# Mutating a minibinder against an N-acetyltransferase domain

The target is a bacterial N-acetyltransferase domain-containing protein.

Target sequence: MRGLVIRAAGPDDVAALVALDSFAAPDNDRAASIARWVRGGQCICADFGGNPAGYAVMHSHFFGQPMLELVMVARAHRSIGVGTALIRHVQTLAGPVLWTSTNQSNHAMQSLLQKLGFRRSGIVEGLDEGDPELIYRLSR

Starting binder sequence: RPLTADDFEEITFYRDKETGDIYLFLRDKDGTLTSVMFDSRDARGRTPEELVAEAIAQLNAAR

A model of the two together, with the target as the first chain:
Amino acid sequence: MRGLVIRAAGPDDVAALVALDSFAAPDNDRAASIARWVRGGQCICADFGGNPAGYAVMHSHFFGQPMLELVMVARAHRSIGVGTALIRHVQTLAGPVLWTSTNQSNHAMQSLLQKLGFRRSGIVEGLDEGDPELIYRLSR
Amino acid sequence: RPLTADDFEEITFYRDKETGDIYLFLRDKDGTLTSVMFDSRDARGRTPEELVAEAIAQLNAAR
Repeated sequence: MRGLVIRAAGPDDVAALVALDSFAAPDNDRAASIARWVRGGQCICADFGGNPAGYAVMHSHFFGQPMLELVMVARAHRSIGVGTALIRHVQTLAGPVLWTSTNQSNHAMQSLLQKLGFRRSGIVEGLDEGDPELIYRLSR
Repeated sequence: RPLTADDFEEITFYRDKETGDIYLFLRDKDGTLTSVMFDSRDARGRTPEELVAEAIAQLNAAR
């Protein structure tokens, strides 16, 4: 029997997280950001049988409240609930309130957030022209 | 050196009603959280005690 393990990422995880991240490229700063998030204790990774399946980034800099900044799921594992597992883990760490966001064009994440009990709290225009950022909040 | 259930201050369960997947949240005495998810097929017919033992075995194997 093999489970999906969700845990804090350590320095030895960085290379695998960069490799699974579809946004990471030589011409952007995502790899350096992942290393920084791991060093700062802000990165949570998902591991399936020793294979990295995804990661999440959380911080407490959304007006001093916990924010799920990013969820990245490896393409090979997108149908096995990795995103849900990462969000539930982060919610348990954050306590009674958790913020996150996604673009208006990202209907899959919007549906997942609604399923998990997040509610729309706002909209931010201007970060990506024509594709506003939707702000979501979970409270218990 | 190997983890046992006594290393965790709190162990809680959550079951996803749509999929039947079982989540274990294991918090140690320092407050560090680890979670383990078993899909419904792997969790089927298992007691809570068996799931805890398997989760801890997987954490030990990853160390």

Every structure and binding outcome here comes from computation, and none from experiment.

## Contacts with the target's helices

Q: I'm curious: does the binder mutation E18->W hold the target more firmly than the starting design does?

A: No, less firmly, by the prediction. In a binder loop, E18 rests against target K115 and forms a salt bridge with it. Tryptophan only grazes that lysine and has no charge to pair with it, which probably explains the loss. The starting design remains the parent sequence, the best so far and the basis of the next variant.

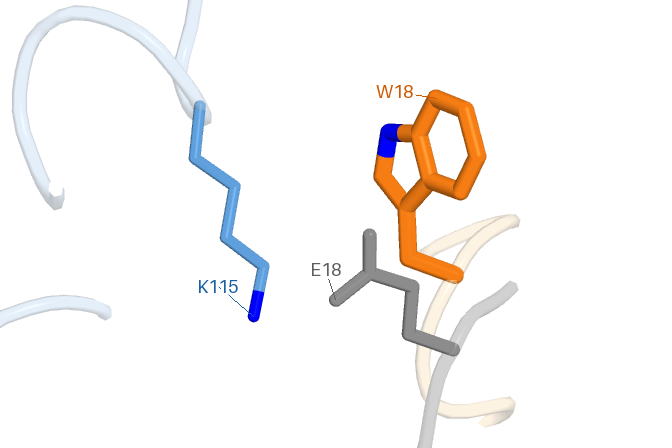
E18->W beside target K115, with the old side chain in gray, the new one in orange and the target in blue. Only one of the repeated predictions is pictured each time, with dashes for its possible hydrogen bonds; a bond that most other predictions lack is treated as absent in the text.

Q: Assume F25->V is introduced. Is binding predicted to drop?

A: Yes, it is predicted to drop. On the binder's second strand, F25 lies against target R88 and T92, whereas valine makes no lasting contact. Binder S35 gains some packing, but binder Y14 loses its hydrogen bond to target R88, and binder L33 loses touch with target H89. These changes among the neighbors may matter as much as the missing ring. F25 stays.

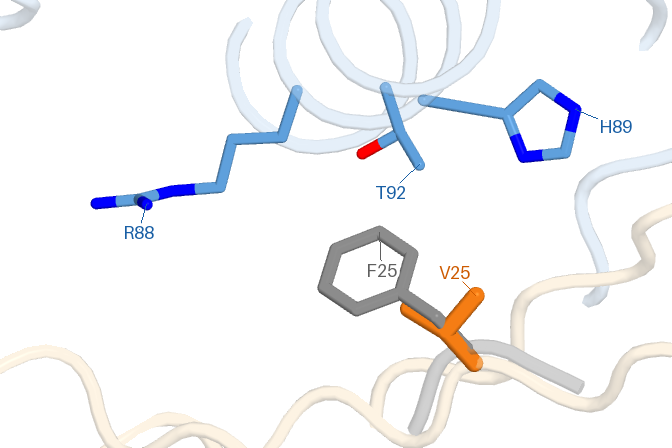
F25->V with target R88, H89 and T92.

Q: Should I worry about what D16->N does to binding?

A: No, it seems to leave predicted binding alone. On the binder's first strand, aspartate just brushes target K115, and asparagine just brushes target T84. Binder Q58 adds a contact with target G3, to no evident benefit. The charge apparently contributes little in this setting, and D16 is retained.

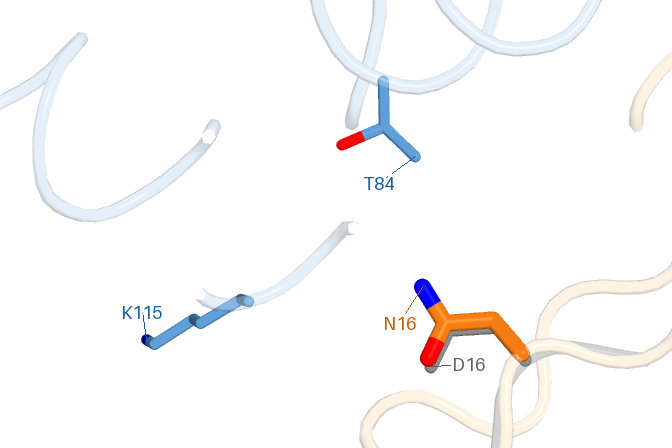
D16->N with target T84 and K115.

Q: L33->Y: good idea or bad idea for binding?

A: Bad idea; predicted binding drops sharply. L33, on the binder's third strand, nestles against H89, T92 and L93 of a target helix. With tyrosine, the complex cannot be modelled reliably, so there are no new contacts to read. The patch may lack room for a long, rigid ring with a polar tip. Leucine stays.

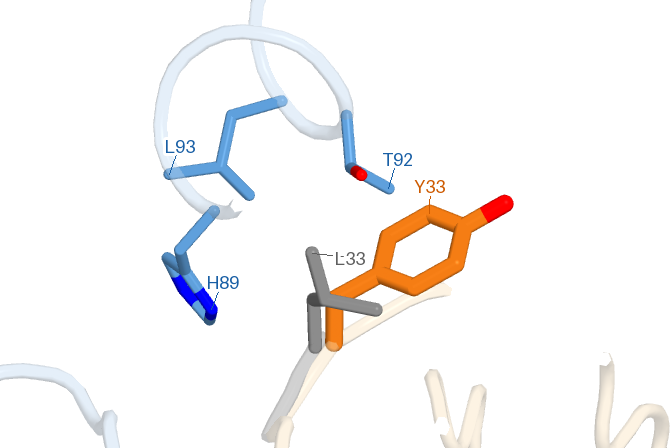
L33->Y with target H89, T92 and L93.

Q: Is S35->Y something I'd regret ordering?

A: Probably; predicted binding gets much worse. Binder S35 pairs its backbone with that of target I6 and also hydrogen bonds to target H89. The tyrosine variant has no trustworthy placement on the target. A large ring plausibly crowds this junction of target strand and helix, and the mutation is dropped.

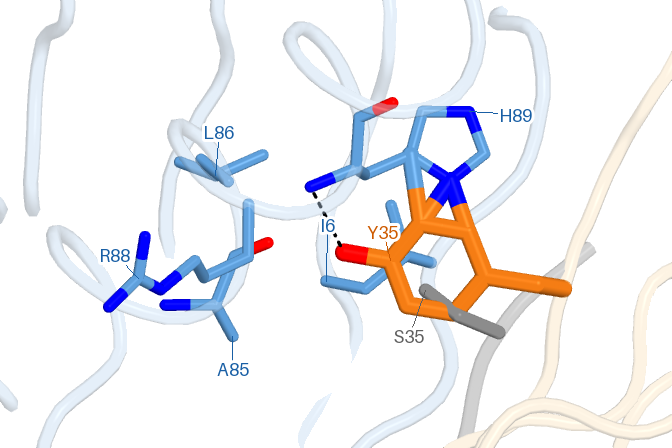
S35->Y with target I6, A85, L86, R88 and H89.

## The binder's helix

Q: Does L59->I leave the target bound more firmly than the parent sequence does?

A: Yes, more firmly, as modelled. L59 in the binder's helix leans on target V5. Isoleucine hardly reaches that valine, but binder A62 now meets target V5 and D47, and binder Q58 meets target G3. The differently branched side chain may let the surrounding helix settle closer. L59->I joins the parent sequence.

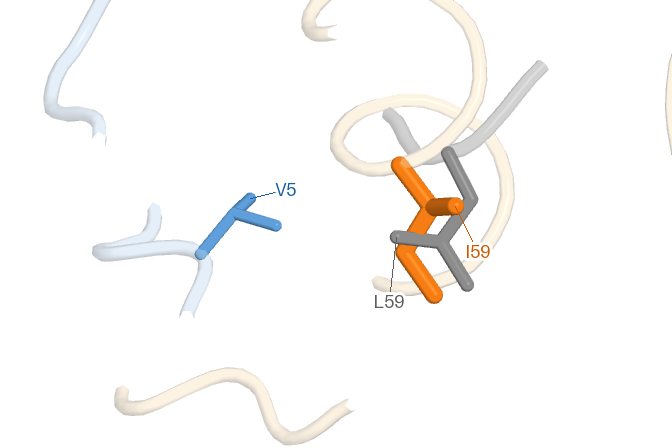
L59->I with target V5.

Q: Suppose I56->V is made next. Is binding expected to fall?

A: No, it is expected to stay level. Neither isoleucine nor valine at this binder helix position keeps a contact with the target, so trimming one carbon probably goes unnoticed at the interface. The parent sequence keeps I56.

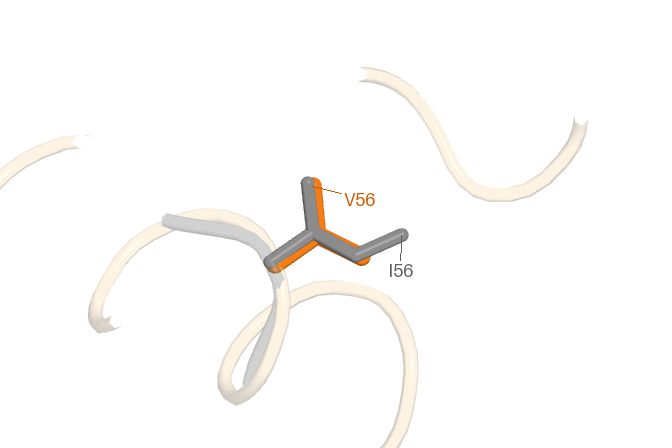
I56->V, with no target residue near enough to draw.

## The binder's third strand and the target's N-terminus

Q: I'm wondering about S35->T. Should I be worried for binding?

A: No, it is predicted to enhance binding. Threonine preserves serine's backbone pairing with target I6 and its hydrogen bond to target H89, and now packs against both residues as well. Its extra methyl group seems to fill a small space while the hydroxyl remains available. Although binder V36 loses contact with target G3, S35->T is carried forward.

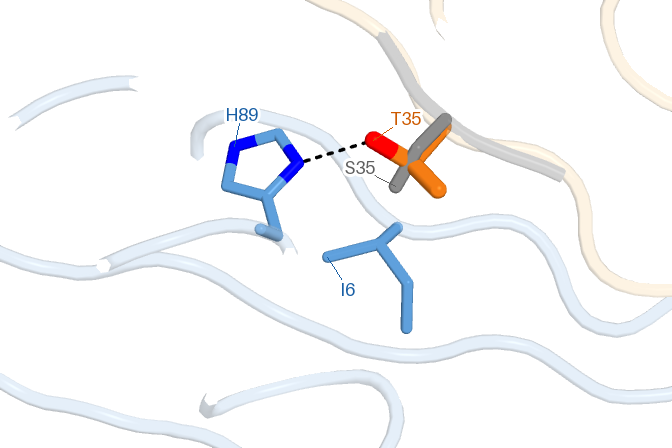
S35->T with target I6 and H89.

Q: T12->R, E18->D, T34->A and T35->A together: good idea or bad?

A: Bad idea; computed binding falls a long way, and no dependable bound arrangement emerges. In the parent sequence, T12 has no stable target contact, E18 skims target K115, and T34 skims target V5, I6, R7 and H89. Binder T35 is the most engaged of the four, so losing its hydroxyl and methyl is a reasonable suspect, but this variant cannot single it out. The whole set is discarded.

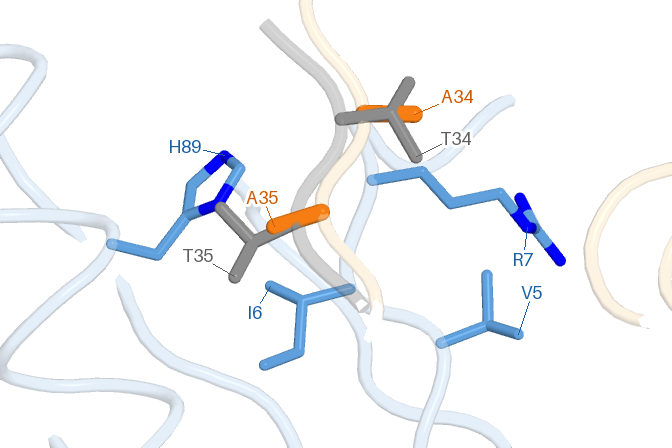
T35->A and T34->A with target V5, I6, R7 and H89.

Q: Would I regret ordering F38->A?

A: Probably; modelled binding gets worse. From the binder's third strand, F38 covers target M1, R2 and G3, while alanine holds none of them. Elsewhere, binder D16 gains a salt bridge to target K115, and binder Y23 trades target R88 for T84. These shifts apparently cannot replace the ring's broad surface, and F38 stays.

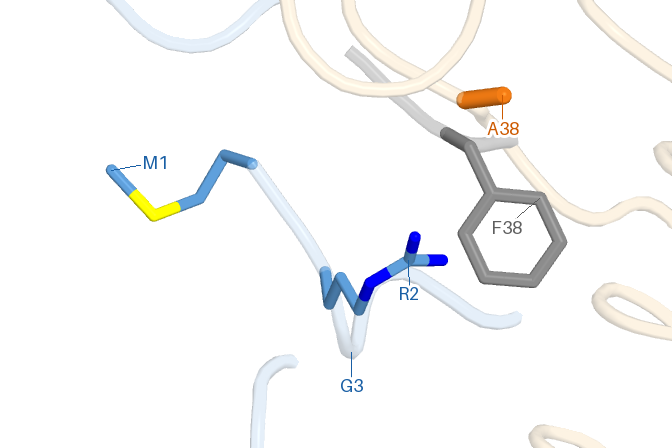
F38->A with target M1, R2 and G3.

Q: I'd appreciate your insight on E54->L. Is the target held more firmly?

A: No, about as firmly, in the prediction. Glutamate and leucine at this binder helix position both lie against target M1. The carbon portion of either side chain can presumably serve the methionine, so extra hydrophobicity brings no clear gain. E54 is retained.

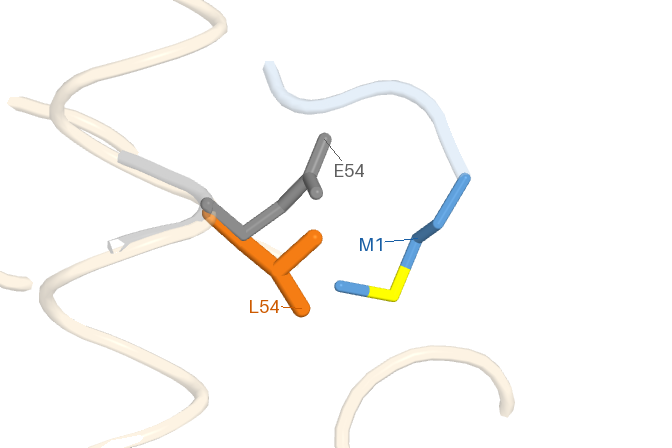
E54->L with target M1.

Q: Assume T35->L is introduced. Does predicted binding drop?

A: Yes, it is predicted to drop steeply. Leucine keeps the backbone pairing with target I6, still packs against I6 and H89, and even reaches target R88, but the hydrogen bond to H89 is gone. Taken with serine, threonine and tyrosine, this suggests that the site needs both small size and a hydroxyl. T35 stays.

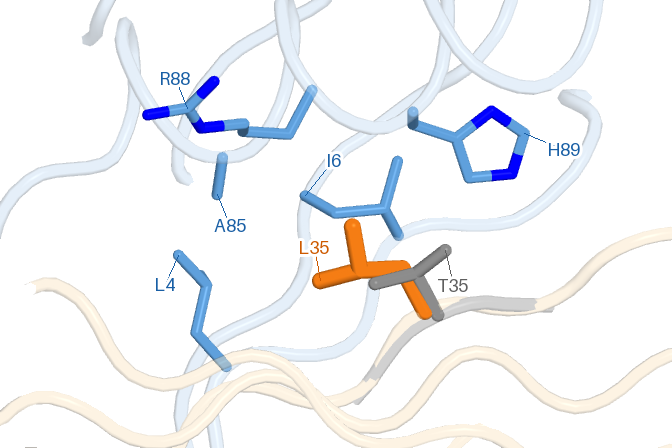
T35->L with target L4, I6, A85, R88 and H89.

Q: Is L33->F a cause for concern?

A: Yes, binding is predicted to worsen. Phenylalanine touches target H89, T92 and L93 just as leucine does, but binder F25 loses its contact with target T92. The flat ring may fit this helix surface less well and disturb its neighbor. The parent sequence is unchanged.

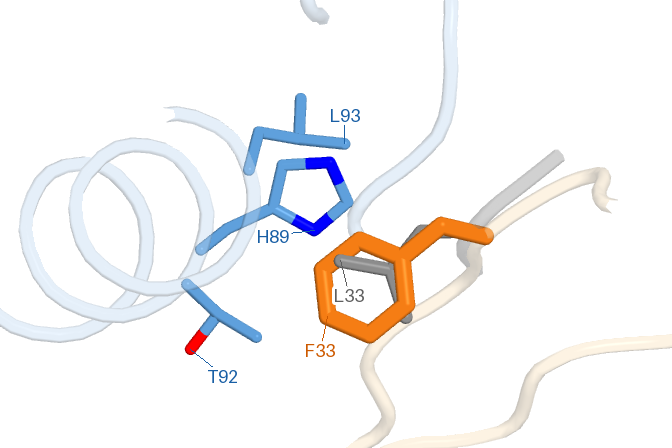
L33->F with target H89, T92 and L93.

Q: How about L33->Y now that the parent sequence carries I59 and T35: good idea or bad?

A: Bad idea; predicted binding again falls heavily. This time there are contacts to inspect: tyrosine keeps leucine's hold on target T92 and L93 but gives up H89, and binder F25 separates from target T92. Both aromatics fare worse than leucine, which points to shape, and tyrosine's hydroxyl may add a further cost. L33 stays.

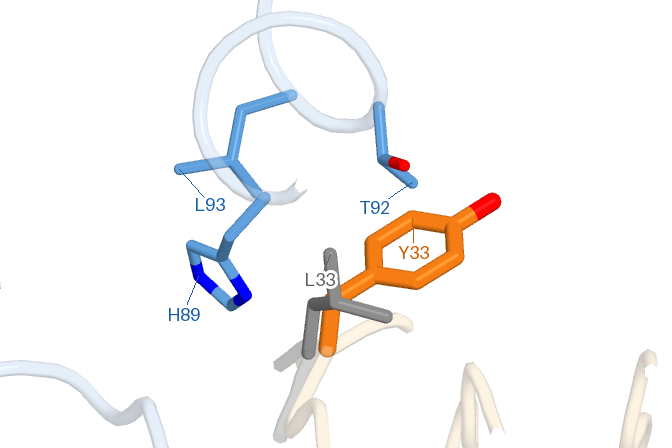
L33->Y with target H89, T92 and L93.

Q: Is Q58->N an order I'd regret?

A: No, it improves predicted binding. Like glutamine, asparagine in the binder's helix hydrogen bonds to the backbone of target M1 and G3 and rests against R2, though it no longer packs against G3. Binder E54 gains a hydrogen bond to the backbone of target M1. The shorter amide may draw the target's N-terminus into a better position. Q58->N enters the parent sequence.

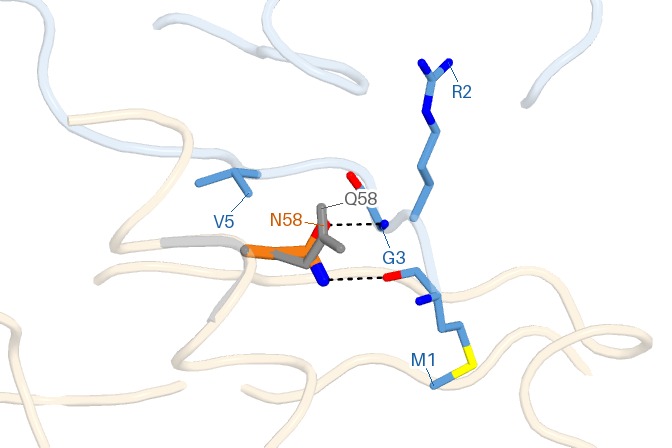
Q58->N with target M1, R2, G3 and V5.

## Across the binder's sheet and loops

Q: I'm curious whether Y23->G, F25->W, F38->Y and D42->N together bind the target more firmly.

A: No, far less firmly, according to the prediction. Binder Y23 lies against target A85 and R88, and glycine loses both. W25 only grazes target T92, where F25 packs against it. Binder Y38 still covers target M1, R2 and G3, and binder N42 still meets M1.

Binder V36 gains contact with target V5, and binder A62 a backbone hydrogen bond to target R7, while binder T35 and N58 lose packing against target H89 and R2, respectively. Glycine removes a contact surface and tends to destabilize strands, so it is a plausible cause, though an unproven one. None of the four is kept.

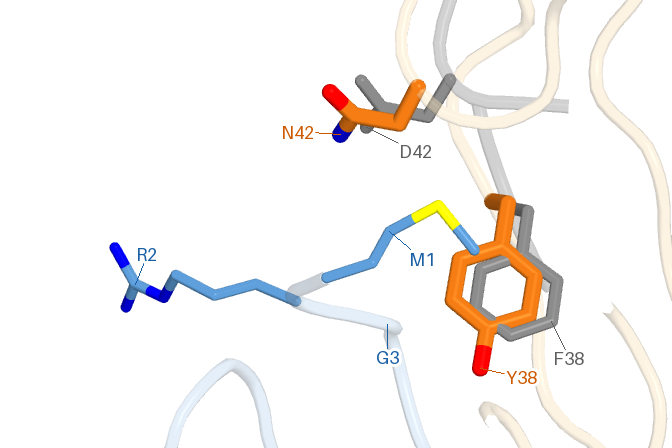
F38->Y and D42->N with target M1, R2 and G3.

Q: Suppose P2->A, Y14->E, E18->D and D39->S are introduced together. Is binding predicted to drop?

A: No, it is predicted to rise. Binder Y14 packs against target R88 and hydrogen bonds to it, whereas E14 forms a salt bridge with it. Binder D18 keeps the salt bridge that E18 makes to target K115 and adds packing there. Binder loop positions 2 and 39 have no persistent target contact before or after.

Better pairing with the target's positive charges is a likely explanation, although no single mutation can take the credit. All four are carried forward.

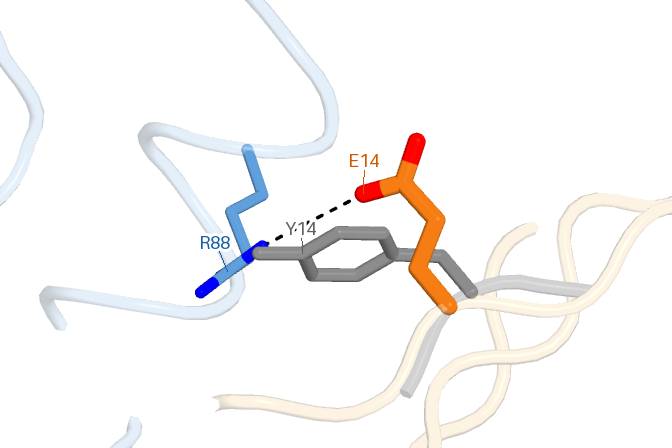
Y14->E with target R88.

Q: Should I worry about binding with F25->A?

A: No, predicted binding seems about the same. Binder F25 lies against target R88 and T92, and alanine loses both, so the contacts do not explain the result. Valine here is harmful in the starting design; perhaps the ring matters less once binder E14 pairs with target R88. The parent sequence keeps F25.

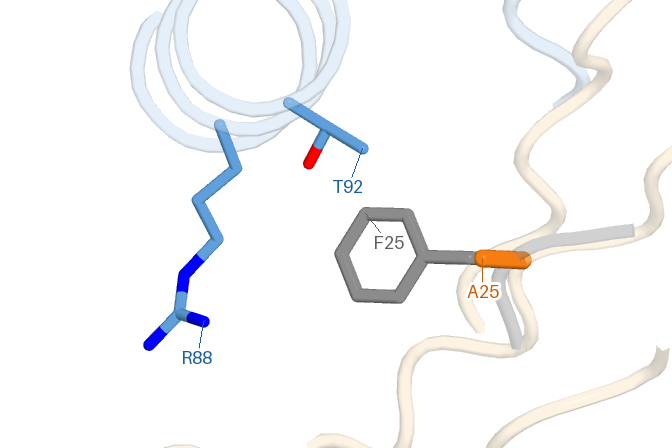
F25->A with target R88 and T92.

## The whole interface

The best design carries P2->A, Y14->E, E18->D, S35->T, D39->S, Q58->N and L59->I. It is predicted to bind far better than the starting design, and its interface is modelled with confidence.

Final binder sequence: RALTADDFEEITFERDKDTGDIYLFLRDKDGTLTTVMFSSRDARGRTPEELVAEAIANINAAR

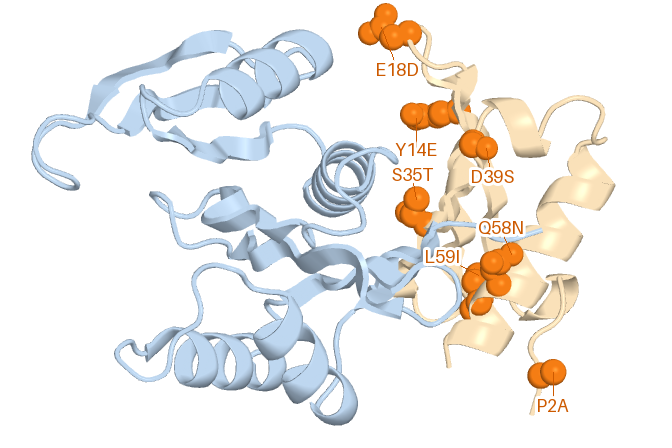
The final complex, with the target in pale blue, the binder in pale orange and side chains that differ from the start as orange spheres.

The predictions favor a binder strand that pairs with the target's own, through backbone hydrogen bonds from binder T35 to target I6 and from binder M37 to target L4. Position 35 does best with a small, hydroxyl-bearing side chain for target H89, with threonine ahead of serine. Nearby, binder position 33 favors leucine against target H89, T92 and L93.

At the target's N-terminus, they favor an aromatic ring at binder position 38 and a short amide at 58 to bond with the target backbone. Isoleucine is preferred to leucine at binder position 59, apparently because it helps binder A62 reach target V5 and D47. Facing target R88 and K115, the best design places acidic residues at 14, 16 and 18, with binder Y23 against target A85 and R88, though their separate contributions are unresolved.

The changes to avoid, by these predictions, are bulky residues at binder position 35, aromatics at 33, tryptophan in place of the acid at 18, and removal of the ring at 38. Binder positions 54 and 56 tolerate the substitutions tried, while the effect of shrinking position 25 may depend on both the replacement and its neighbors.